The target is a bacterial DUF3427 domain-containing protein. The site lies on a set of β-strands rich in aromatic and aliphatic side chains, bordered by polar loops and part of a helix.

Target sequence: MSSDKTNCPIFVNYHKSDDISGTTKYKDGFINKFEFQWMSKSKRTLKSPDVITIRENKIRLPLFIKKSNDEGTDFYYMGDVQPIDSSFKNDKLKDDKGKDVNVVTLVFKMNVPVEDNLYNYLTEANI

The starting design is an 83-residue minibinder: QLSPEMKRIIKKNGIDPDKVEETTNPPPYIEEIFAFRPDGSVRKLKRISEAVLSKEKKKGATKVLLVVKDKNGNYEASVLDLN

Modelled complex:
């Protein structure tokens, strides 16, 4: 089974809504204007096919970020990113009953750093 | 390089195609979104999301053109292949 994909767009809702389910406790987020920490979908390990496809870094990874669901529906196109191979880790996310769910975390390097005003806008709810 | 078909759609939408450069690192503000099928048909999209791209791919779209604009009104474009 071979993939004919040439890109894998990444869509992020930066600030999860206030959902009482509790599954949103771990957040994707900027480390700085150059690096974005990203968490995979639930029930993923380093051996999951979609994680492997990203890690191989053979296709484009366009990143799209929406500030929050409360801000409407429009994503910002952040440009393409590159996965940092050494950053890939098996990790855990707590569900609303406190049970661990497998995820993968990694860091994307932004091909172009985020412009100051957009960075502040996207991140402001954290401060 | 933007294809002649893409340049025609850009021009039809009031943007000078000669002033639009293709890039993978455009400014983030999406102005227009177009989905292209191999038969030459083009659909203008209102929004982009994982669900929208999946739906357009299932309908036979092979490319999506993102026309983006910085705060100074300068345009760039990015082409996503959906294959």

All structures and binding effects described here come from computation, and none is a laboratory measurement. Each round edits the parent, meaning the best design so far, and is compared with it. Edits always refer to the binder.

## Round 1

With E5P/S78T, predicted affinity rises. Binder position 5, in the first helix, has no stable target contact before or after. In the fourth strand, Thr78 keeps the serine's hydrogen bond to target Arg60 and its packing against target Tyr77, but loses the hydrogen bond to that tyrosine. Binder Thr24 gains contact with Arg60, while binder Leu66 leaves Tyr77. Threonine favors strands and may steady this one, although the gain cannot be assigned to either edit. Both are carried forward.

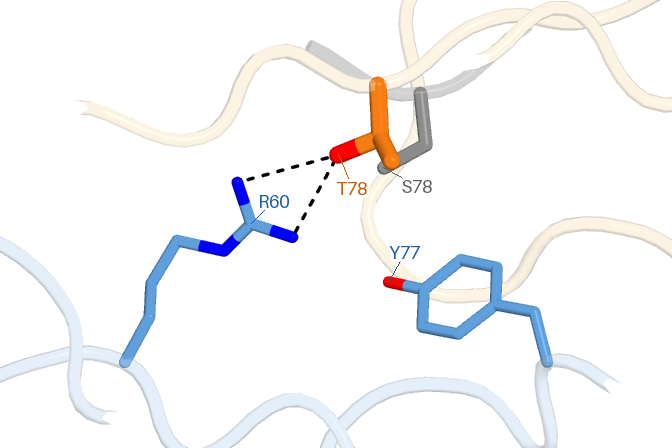
S78T beside target Arg60 and Tyr77, with the old side chain in gray, the new one in orange and target residues in blue. The close-ups each come from a single predicted structure, whose polar contacts are dashed; only those that persist from model to model count as bonds in the text.

## Round 2

T23I/L80W lowers predicted affinity sharply. Loop position 23 only grazes the target with either side chain. In the fourth strand, Leu80 rests against target Asn7, Pro62 and Phe64, whereas Trp80 meets Pro9 and Phe64. The binder shifts, and its Thr24 loses backbone hydrogen bonds to target Tyr77 and Asp80. The indole may be too large for the leucine's space, though T23I could contribute. The parent is kept.

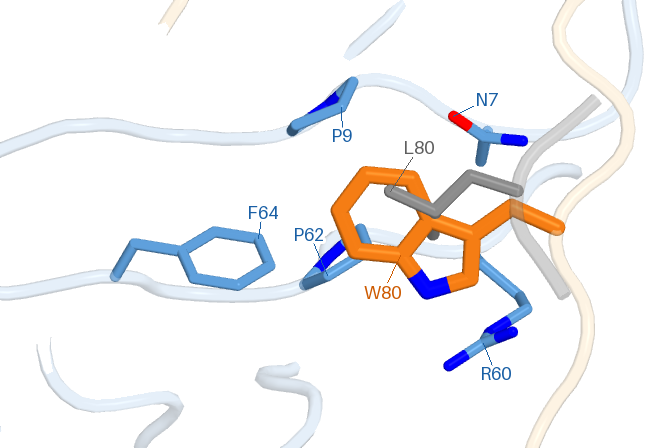
L80W with target Asn7, Pro9, Arg60, Pro62 and Phe64.

## Round 3

Predicted affinity falls steeply with N25D/L53K, and no reliable binding pose emerges. In the parent, loop residue Asn25 lies against target Val112, and Leu53 in the second helix covers target Pro9 and Phe11. Both edits place a charge beside nonpolar surface, where shedding water is probably costly. Neither is retained.

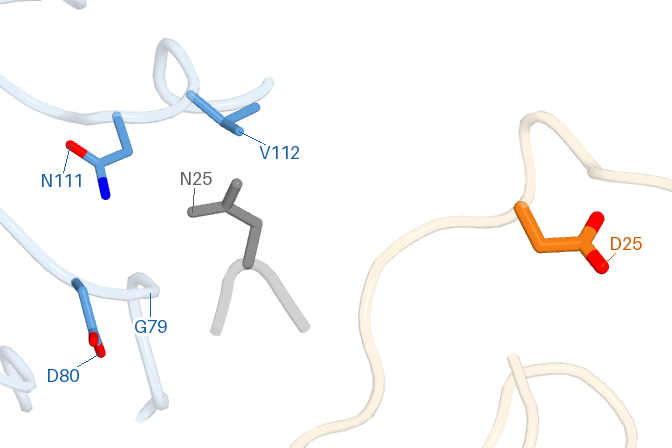
N25D overlaid on the parent's pose, near target Gly79, Asp80, Asn111 and Val112.

## Round 4

V79W/L80N causes a large fall in predicted affinity, and the binder cannot be placed with confidence. The parent's Val79 bonds to target Arg60 through its backbone, so a larger side chain does not directly improve that link. Asn80 substitutes a polar amide for the leucine against target Pro62 and Phe64. Either change could disturb the fourth strand's fit, and both are dropped.

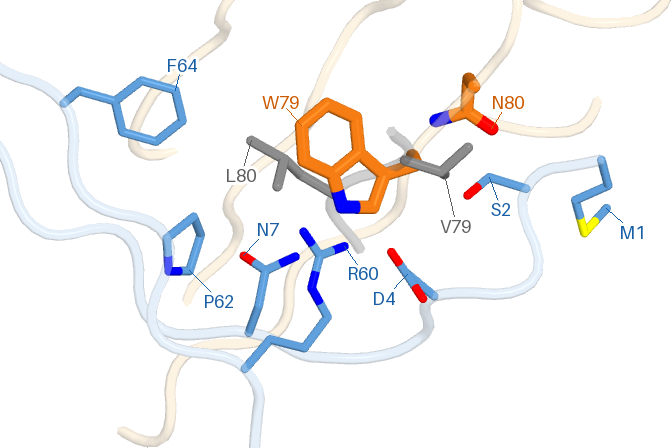
V79W/L80N with nearby target residues, including Asn7, Arg60, Pro62 and Phe64.

## Round 5

E76Y leaves predicted affinity essentially unchanged. This position in the binder's fourth strand makes no lasting target contact as glutamate or tyrosine, so the new ring apparently has nothing to engage. The parent stands.

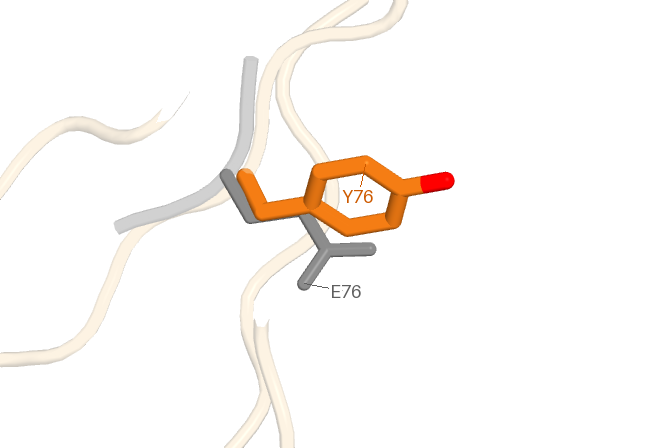
E76Y, with no target residue near enough to be drawn.

## Round 6

With I30W/R47S, two loop edits, predicted affinity drops markedly. Ile30 touches target Phe64 and Tyr77, but Trp30 keeps only Tyr77. Ser47 trades the arginine's salt bridge with target Asp74 for a hydrogen bond to target Thr73. Binder Pro28 also loses target Tyr76, and binder Leu53 loses target Pro9. The missing charge pair and poorer nonpolar fit may both matter, and the variant is set aside.

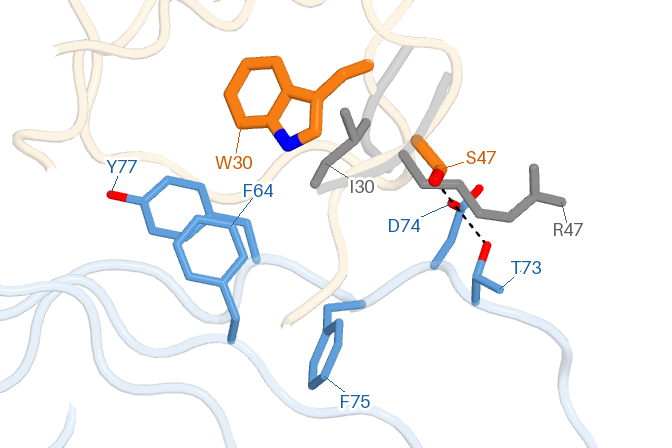
I30W/R47S with target Phe64, Thr73, Asp74, Phe75 and Tyr77.

## Round 7

L53F/V79T brings a steep fall in predicted affinity. The local contacts do little to explain it: Phe53 still covers target Pro9 and Phe11, and Thr79 keeps the backbone bond to target Arg60. Elsewhere, the salt bridge between binder Arg47 and target Asp74 disappears, perhaps reflecting a subtle change in fit. The parent is retained.

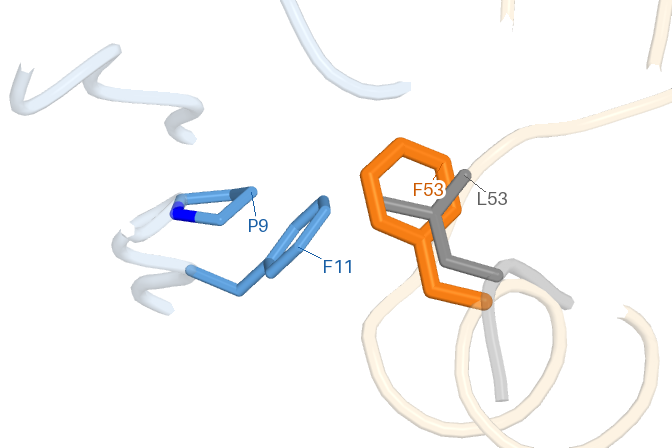
L53F beside target Pro9 and Phe11.

## Round 8

Predicted affinity falls with P28L. In this binder loop, leucine preserves the backbone hydrogen bond to target Tyr77 and the contact with target Leu118, but loses the proline's packing against target Tyr76. Proline rings sit well against aromatic side chains and restrain the backbone, and either property could account for the difference. Pro28 stays.

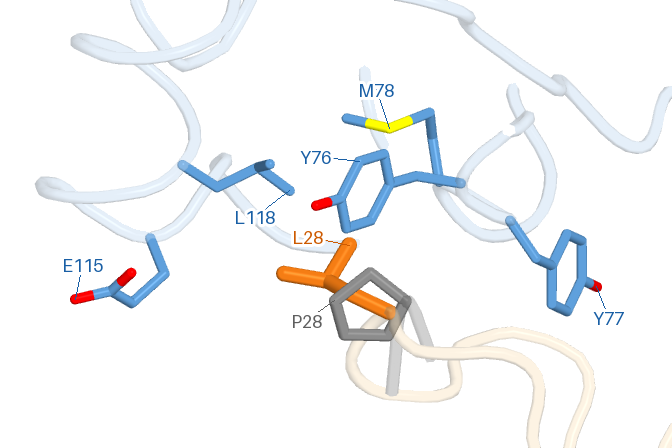
P28L with target Tyr76, Tyr77, Met78, Glu115 and Leu118.

## Round 9

N25K/L80P greatly reduces predicted affinity and yields no dependable pose. Lys25 brings a long, charged side chain to where asparagine meets target Val112. Pro80 removes the leucine's reach toward target Pro62 and Phe64, along with a backbone NH of the kind that strands use for pairing. The proline is a plausible cause, but its effect is not isolated. Both edits are discarded.

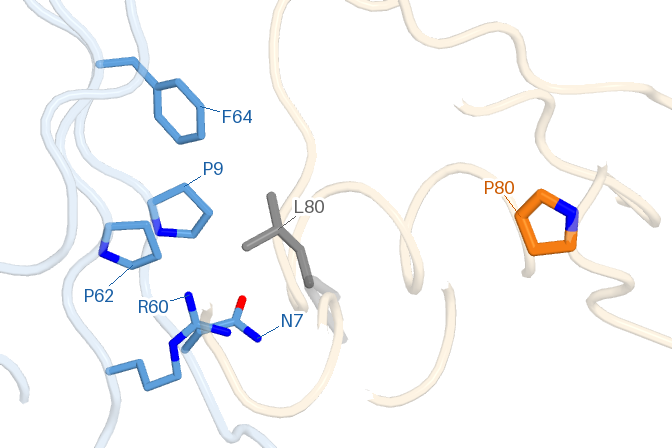
L80P superimposed on the parent's pose, with target Asn7, Pro9, Arg60, Pro62 and Phe64.

## Round 10

S49K alone makes predicted affinity fall sharply. Ser49, in the loop just before the binder's second helix, sits against target Phe75, whereas Lys49 finds no stable partner. This suggests a close approach that suits a small side chain better than a long, charged one. Serine is kept.

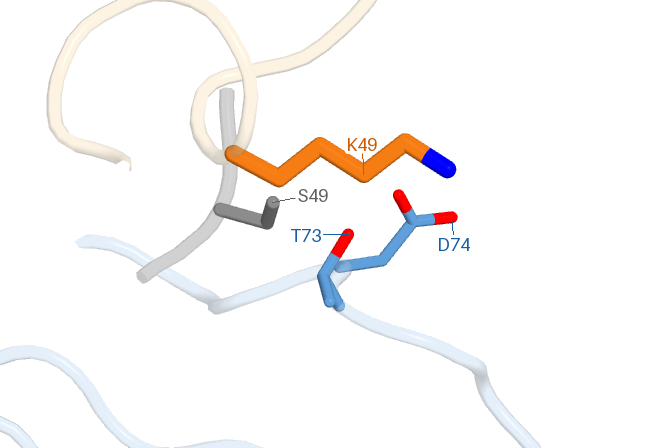
S49K near target Thr73 and Asp74, with the parent binder overlaid on the variant's pose.

## Round 11

I10L/V68F raises predicted affinity. Position 10, in the first helix, stays out of the interface. In the third strand, Val68 scarcely reaches target Tyr77, but Phe68 packs against it, while binder Ile30 gives up its contact with that ring. The new aromatic pairing is the likelier source of the gain, although I10L could act through the binder's fold. Both edits enter the parent.

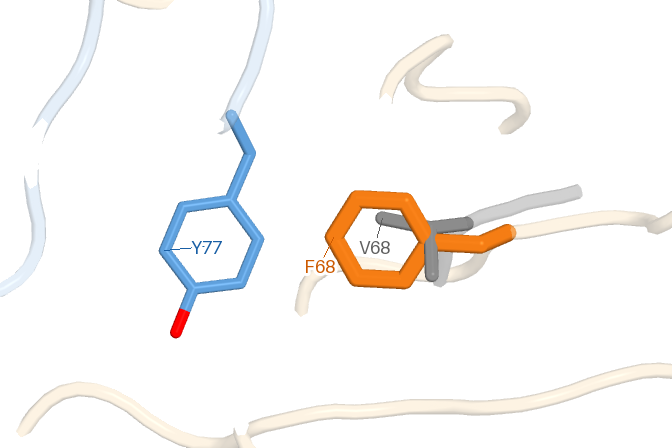
V68F beside target Tyr77.

## Round 12

With P26G, predicted affinity rises. The loop proline lies against target Tyr77, whereas glycine only brushes Tyr77 and Gly79 of the target. Binder Thr78 also loses its packing on Tyr77, but binder Asn25 gains a hydrogen bond to target Asn111. A smaller, more flexible residue may let the loop settle into a position that more than repays the lost packing. Gly26 is carried forward.

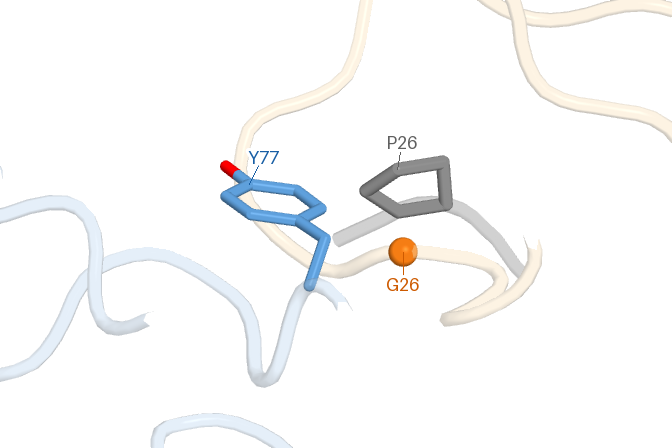
P26G beside target Tyr77.

## Round 13

S49N/L66M lowers predicted affinity. Asn49 still touches target Phe75, and Met66 in the third strand still touches target Phe64. Binder Arg47 gains a hydrogen bond to target Thr73, but binder Ile48, Glu50 and Asn83 lose their links to target Phe11, Lys41 and Lys5, respectively, including the Glu50 salt bridge. Extra bulk at position 49 may displace its neighbors, though the methionine could share responsibility. The parent remains.

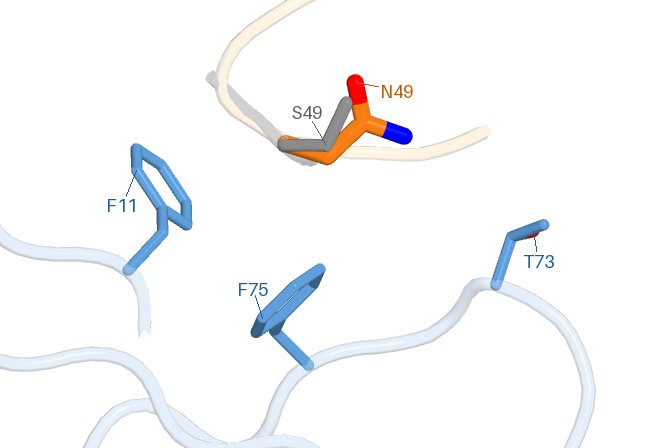
S49N with target Phe11, Thr73 and Phe75.

## Round 14

Predicted affinity falls heavily with S49K/L66I, leaving no trustworthy pose. Lysine again replaces the serine against target Phe75, and a β-branched isoleucine replaces the leucine against target Phe64. Because S49K was very unfavorable by itself in round 10, this result says little about Ile66. Neither edit is kept.

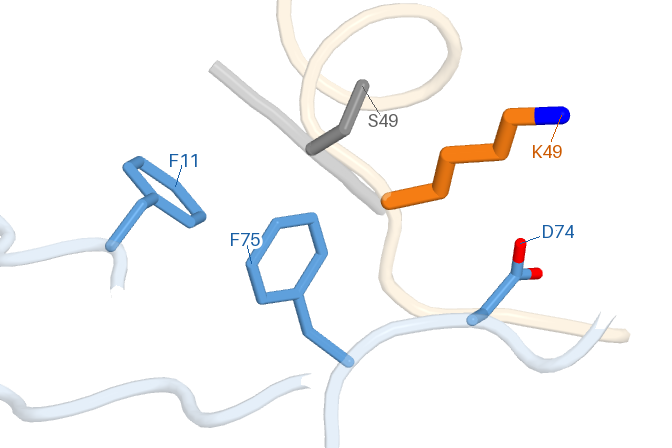
S49K with target Phe11, Asp74 and Phe75.

## Round 15

P28V/L80T produces a large fall in predicted affinity, with no convincing placement of the binder. Val28 removes the ring that contacts target Tyr76 and Leu118, while Thr80 offers target Pro62 a shorter, more polar side chain. Weaker packing at two separate parts of the interface is a reasonable explanation, but their shares are unknown. The parent is unchanged.

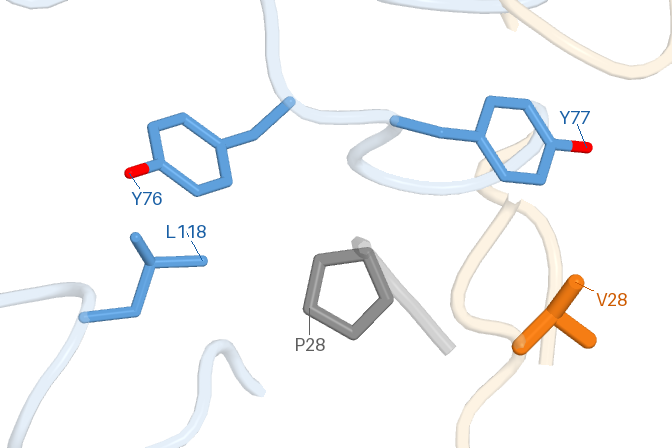
P28V laid over the parent's pose, with target Tyr76, Tyr77 and Leu118.

## Round 16

With N25Q, predicted affinity holds about level. Glutamine loses the hydrogen bond to target Asn111, but packs against both that residue and target Val112. Binder Leu80 regains target Phe64 as binder Leu53 loses target Pro9. These exchanges seem to balance, suggesting that a longer neutral amide is tolerated and that this hydrogen bond is replaceable. Asn25 is retained.

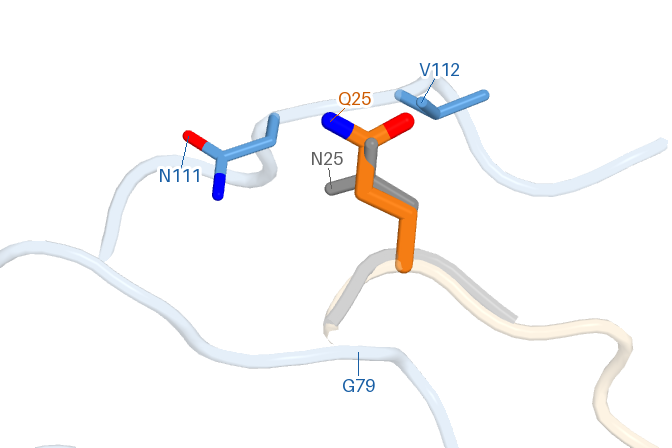
N25Q with target Gly79, Asn111 and Val112.

## Round 17

L80R sends predicted affinity sharply down, and no reliable pose is found. The parent's leucine rests on target Pro62. Arginine would bring a positive charge to this nonpolar patch, close to target Arg60, so desolvation and repulsion may both count against it. As a single edit, it shows directly that the position is sensitive. Leu80 stays.

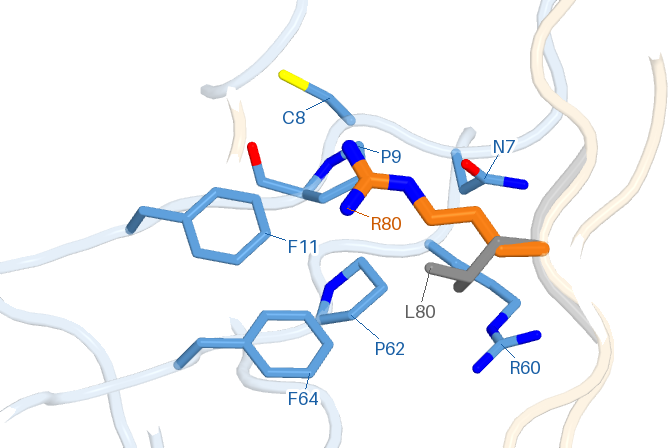
L80R overlaid on the parent's pose, with surrounding target residues including Pro9, Arg60, Pro62 and Phe64.

## Round 18

G26V leads to a steep fall in predicted affinity. Valine packs against target Tyr77, which glycine hardly touches, and binder Thr78 and Leu80 regain target Tyr77 and Phe64, respectively. However, hydrogen bonds are lost from binder Thr24 to target Tyr77, from binder Asn25 to target Asn111, and from binder Asn83 to the backbone of target Asp4. Both proline and valine fare worse than glycine, suggesting that the loop needs room or backbone freedom more than added packing. Gly26 is kept.

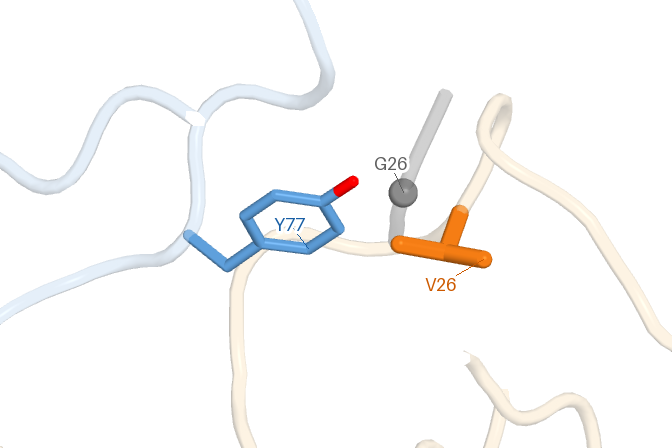
G26V beside target Tyr77.

## The final design

The best design is the parent from round 12, carrying E5P/I10L/P26G/V68F/S78T. Its modelled interface is confident, and its predicted affinity is far above that of the starting design.

Final sequence: QLSPPMKRILKKNGIDPDKVEETTNGPPYIEEIFAFRPDGSVRKLKRISEAVLSKEKKKGATKVLLVFKDKNGNYEATVLDLN

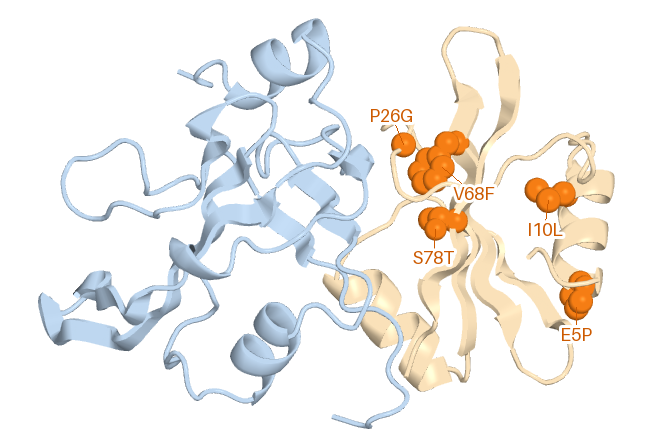
The final complex, with the target in pale blue, the binder in pale orange and side chains that differ from the start as orange spheres.

## What the target wants from a binder

The predictions favor closely fitted nonpolar side chains over the target's strands. Binder Ile30, Ile48 and Leu66 meet target Phe64, binder Ile48 and Leu53 cover target Phe11, and binder Leu80 rests on target Pro62. Leucine is preferred at 80, where every variant loses heavily, although only arginine is tested alone. An aromatic ring at binder position 68 appears to suit target Tyr77, with the caveat that it arrives alongside another edit.

In the binder loop spanning positions 24 to 30, the predictions favor a neutral amide at 25, glycine at 26 and proline at 28, with Thr24 and Pro28 making backbone hydrogen bonds to the target. A small residue such as serine is favored at 49, against target Phe75. Polar links complete the modelled interface: binder Thr78 and the Val79 backbone bond to target Arg60, binder Glu50 pairs with target Lys41, and binder Asp81 and Asn83 reach the target's N-terminal loop.

The clearest changes to avoid are lysine at 49, arginine at 80, valine at 26 and, less severely, leucine at 28. Paired edits also argue for caution with charges at 25 and 53 and with larger aromatic residues at 30, 53, 79 and 80. Overall, the predictions favor added packing only where it leaves the surrounding hydrogen bonds and salt bridges in place.